# Mutating a nanobody against a WYL domain-containing protein

The target, a WYL domain-containing protein from Pseudomonadota: MRLKAWVASESPSRLTHPDLDVLASVTRAIHQECPLGIEYHSISSGLSDREIVPFALIDNGLRWHVRAFDRKSQEFRDFVITCIKQPMVLKGMPVAPHEVSDQDIQWTRILELDLVPHPDQPHPEISEMDYGMERGMLKMKLRAAMAGYILRKWSVDCSPTHKLNGPEHRLWLRNHLVLYGVRSAVLAPGYESREPVEPEQDCD

The starting nanobody, numbered sequentially like the target: QVQLQESGGGLVQPGGSLRLSCAASGTISGSNLMGWYRQAPGKERELVASIAIFDIKEYAESVEGRFTISRDNVKNTLYLQMNSLKPEDTAMYYCRDAVNKSWGQGTQVTVSS

All structures and changes in binding were computed rather than measured.

## The face around target H31 and L57

Round 1 introduced L33R and R96Y, and the binder was predicted to be far looser than the starting design. Binder L33 had rested against target T27, I30 and H31, while binder R96 had formed a salt bridge with target E33. The variant could not be placed reliably. Putting a charge in a largely nonpolar patch and removing an ion pair could both have hurt.

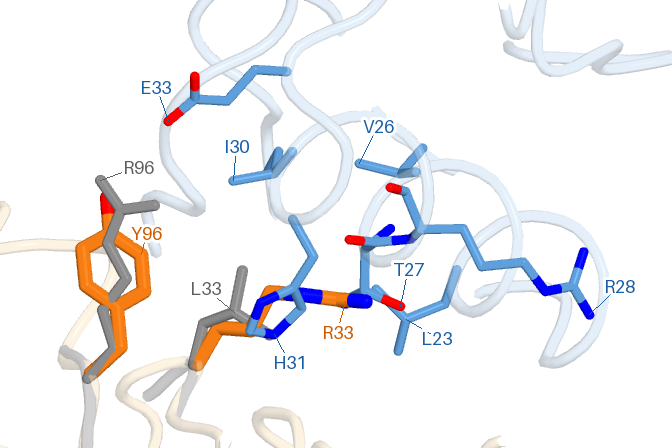
L33R and R96Y overlaid on the earlier pose near target T27, I30, H31 and E33, with old side chains gray, new ones orange and target residues blue. Only one of the repeated predictions is pictured each time, with dashes for its possible hydrogen bonds; some don't hold up in repeat predictions, and the text doesn't count them.

With A52V and F54A in round 2, the modelled complex was more stable. Binder A52 had only grazed target T27, whereas the larger valine reached target L57. Alanine at binder position 54 gave up the phenylalanine's contacts with target P18, L23 and W64, so that ring appeared dispensable. Both mutations entered the running best.

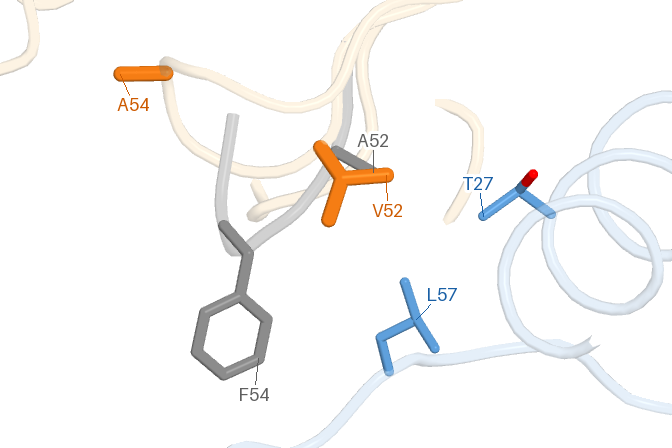
F54A and A52V near target T27 and L57, with the old binder overlaid on the new pose.

Round 3 tried G35S and E58D, and predicted binding dropped sharply. Binder position 35 only skimmed target H31 with either residue. Binder E58 had touched target A24 and paired with target R28, but aspartate made no lasting contact. It carried the same charge and was probably too short. The pair was discarded.

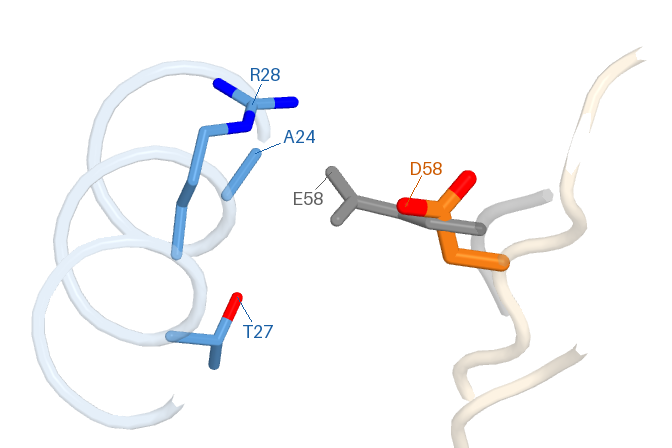
E58D beside target A24, T27 and R28.

Once S29F and S50Y were made in round 4, the computed interaction was strengthened. Binder S29 had made no consistent contact, but F29 settled against target M140, I150 and W154, and its backbone hydrogen-bonded to that of target K141. Binder Y50 traded serine's hydrogen bond with target H31 for packing against T27 and H31. The binder shifted, and its S31 replaced N32 in bonding to the target L57 backbone. Both rings plausibly buried more surface, and this became the running best.

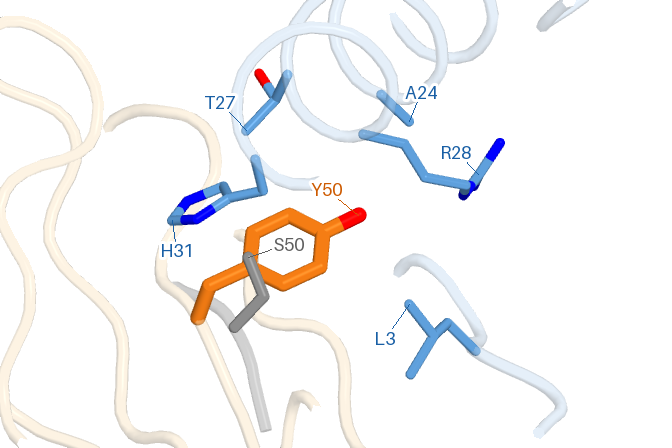
S50Y among target A24, T27, R28 and H31.

## CDR1 and its partners across the interface

In round 5, the sequence containing G30N and N32H was predicted to bind much more loosely. Binder G30 had brushed target M146, and asparagine found no steady partner. Binder H32 newly reached target W64, but the nanobody moved: its F29 lost target W154 and the K141 backbone bond, and its S31 lost the bond to target L57. The disturbed loop probably outweighed the new contact, and neither mutation was kept.

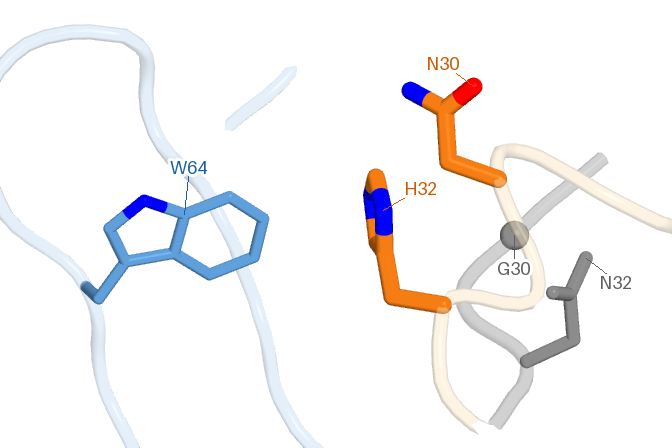
G30N and N32H near target W64, with the old binder overlaid on the new pose.

G35H and N100W, in round 6, were flagged for a large predicted affinity loss. Binder G35 had lain at the edge of target H31, and binder N100 had hydrogen-bonded to target R143. No trustworthy pose emerged for the variant, leaving the cause open, though either bulky ring might have lacked room. Both were dropped.

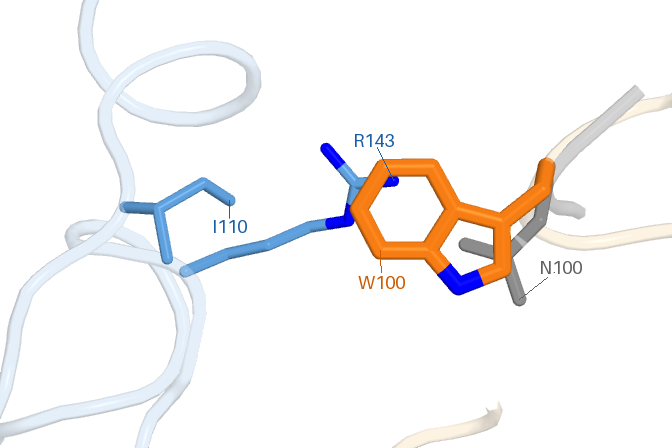
N100W overlaid on the earlier pose beside target I110 and R143.

Round 7 brought L33W and R96S, and the model made the binder far looser than the running best. Binder L33 had fitted against target T27, I30 and L57, while binder R96 had held both the target H31 backbone and E33. The new complex was too uncertain to interpret. Tryptophan may have been oversized, and serine could hardly match arginine's reach or charge. The running best stayed.

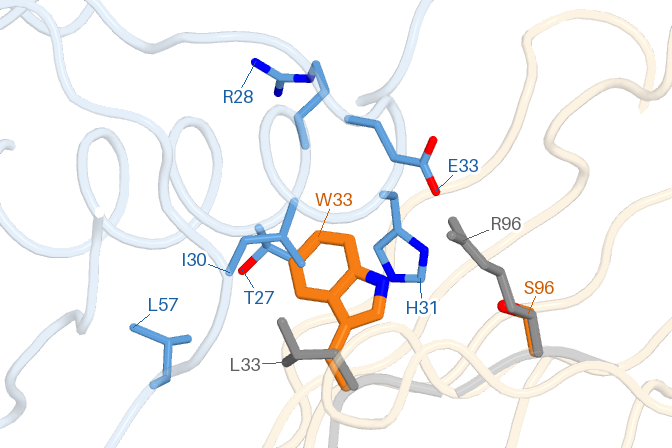
L33W and R96S overlaid on the earlier pose near target T27, I30, H31, E33 and L57.

When the binder acquired I28D and I53Y in round 8, the predicted complex was much less stable. Binder I28 had nestled against target I110 and L142, and binder I53 against target L23, L57 and W64. Again no dependable placement was found. Aspartate seemed ill suited to such greasy neighbours, and tyrosine may have crowded its site. Neither was carried forward.

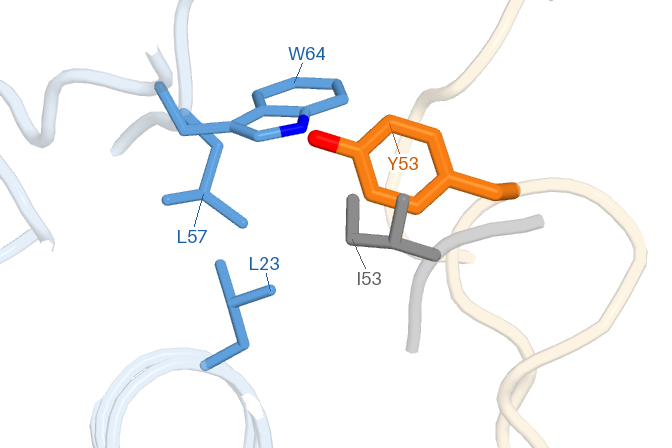
I53Y overlaid on the earlier pose near target L23, L57 and W64.

## The CDR2 and CDR3 contacts

Round 9 tried I53M and E58W, and binding fell, according to the model. Binder M53 kept target W64 but lost L23 and L57. Binder W58 leaned against target R28, without glutamate's salt bridge. The binder also repositioned, costing its F29 target M140, I150 and the K141 backbone bond. As in round 3, the loss of the ion pair may have contributed. The pair was set aside.

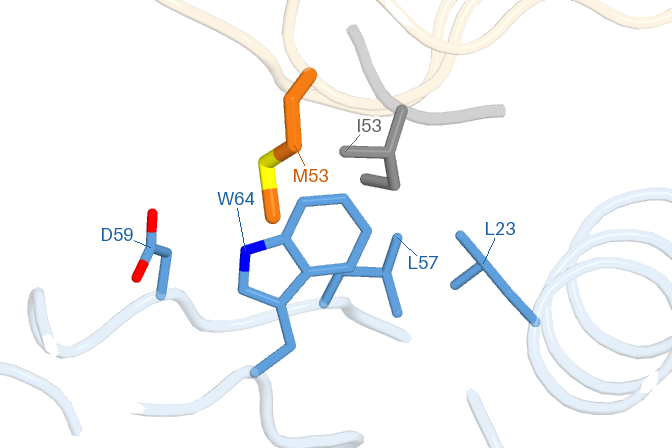
I53M among target L23, L57, D59 and W64.

With G30S and R96A in place in round 10, the predicted interaction was severely undermined. Neither new residue held the target steadily, so binder R96's links to target H31 and E33 disappeared. The nanobody shifted, and its F29 again lost target M140, I150 and K141. That backbone bond to K141 had now broken with both replacements of binder G30, hinting that glycine helped shape the loop. Both mutations were rejected.

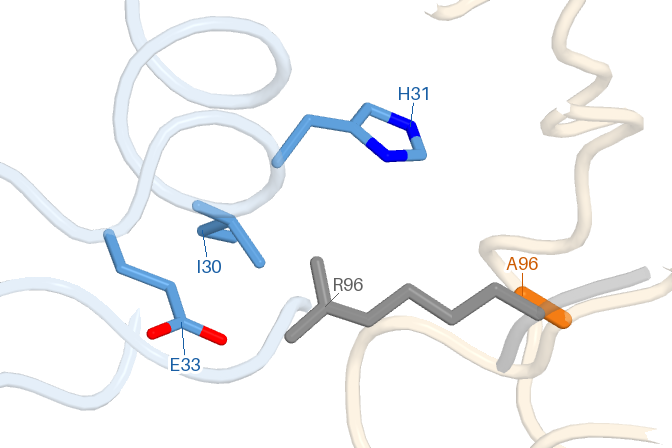
R96A beside target I30, H31 and E33.

The round 11 sequence, containing I56L and A98E, bound far more loosely in the model. At binder position 56, leucine exchanged isoleucine's contact with target L20 for L23 and A24. Binder A98 had sat against target H31, which the longer, charged glutamate hardly met. The binder moved, and its F29 lost target W154 and the K141 bond. The running best was unchanged.

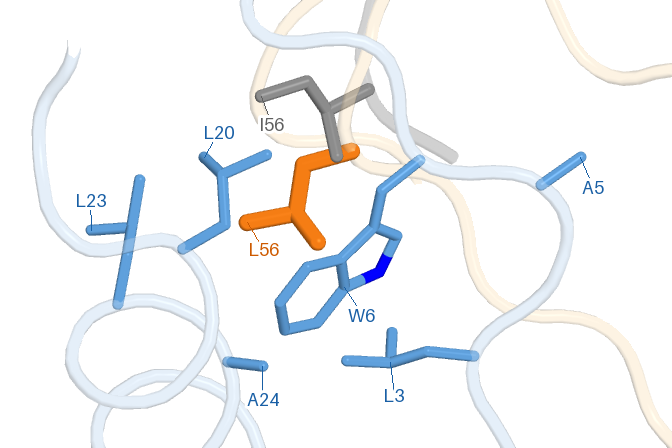
I56L near target L20, L23 and A24.

Round 12's T27E and I56L were flagged for a predicted affinity gain. Binder T27 had lacked a stable partner, whereas glutamate formed a salt bridge with target K141. Binder L56 again met target L23 and A24, and the pose adjusted. Leucine had now appeared in both a gain and a loss, which pointed to A98E as round 11's likely problem without showing that leucine itself helped. Both mutations joined the running best.

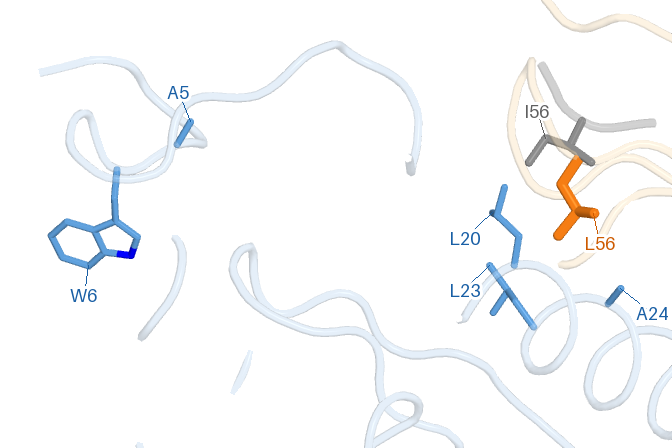
I56L with target A5, W6, L20, L23 and A24.

After V52F and A98G in round 13, the binder was expected to be far looser than the running best. Binder F52 kept valine's contacts with target L23 and T27 and added L57 and W64, but binder S31 and L33 lost their hold on target L57. Binder G98 gave up target H31 and only brushed I30. The ring may have displaced its neighbours, while glycine removed a useful methyl group. Neither was retained.

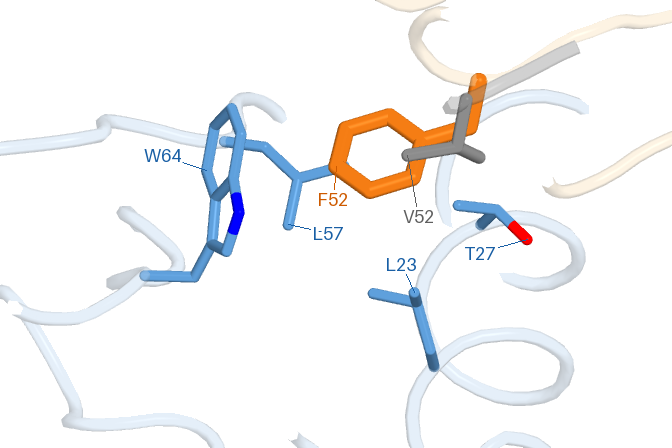
V52F among target L23, T27, L57 and W64.

Reverting with Y50S and V52A in round 14 made the modelled complex less stable. Binder S50 regained its hydrogen bond to target H31 but lacked tyrosine's coverage of T27 and R28. Binder A52 lost target L23 and scarcely reached T27. The nanobody shifted, and its R96 and A98 lost contacts with target H31. The smaller pair apparently underfilled this face, so Y50 and V52 stayed.

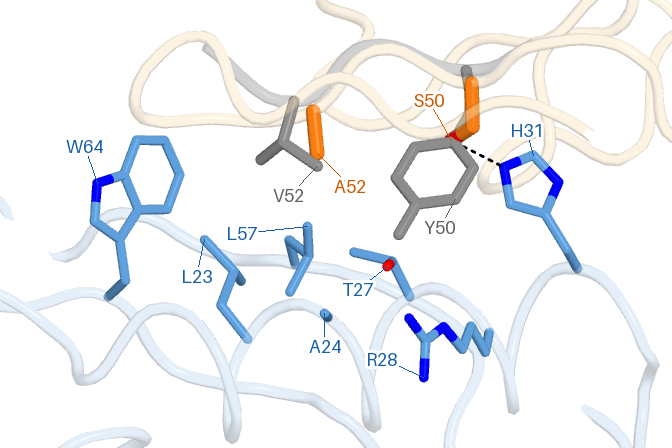
Y50S and V52A near target L23, T27, R28 and H31.

Round 15 tried I53V and R96E, and computed binding dropped steeply. Binder V53 touched target W64 as isoleucine had. Binder E96, however, lost both the target H31 backbone bond and the E33 salt bridge, substituting a like charge for an opposite one. That reversal was the likelier cause, and the pair was discarded.

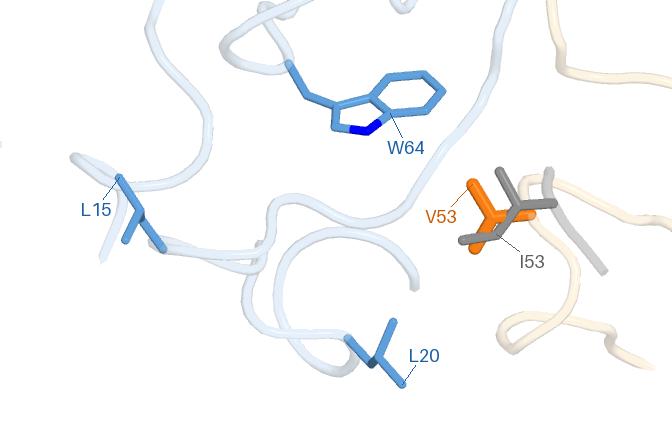
I53V near target L15, L20 and W64.

## The whole interface

The best design came from round 12 and carried T27E, S29F, S50Y, A52V, F54A and I56L. It was predicted to bind far better than the start, with a confidently modelled interface.

Its sequence: QVQLQESGGGLVQPGGSLRLSCAASGEIFGSNLMGWYRQAPGKERELVAYIVIADLKEYAESVEGRFTISRDNVKNTLYLQMNSLKPEDTAMYYCRDAVNKSWGQGTQVTVSS

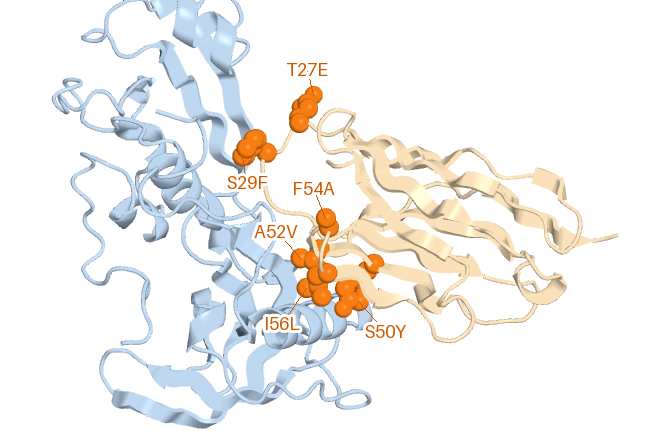
The final complex, with the target pale blue, the binder pale orange and side chains that differ from the start as orange spheres.

Because mutations came in pairs, single-residue preferences remained inferences. In CDR1, the predictions favored an aromatic at binder position 29 against target M140, I150 and W154, with its backbone bonded to K141. Nearby, they favored hydrophobic binder I28 against target I110 and L142, glycine at binder position 30, and binder S31 bonded to the target L57 backbone.

Across target L23, T27, H31, L57 and W64, they favored tyrosine at binder position 50, medium aliphatic residues at 33, 52, 53 and 56, and small ones at 35 and 98, glycine and alanine respectively. They also favored long, complementary charges: binder E27 with target K141, binder E58 with target R28, and especially binder R96 with target E33, since every variant replacing that arginine was predicted to be far weaker. Binder N100 and K101 added polar links to target R143, S101 and D102.

The predictions argued against breaking the salt bridges at binder positions 58 and 96, putting charges at 28, 33 or 98, forcing rings into 33, 52 or 53, and making changes that pulled binder F29 from its site.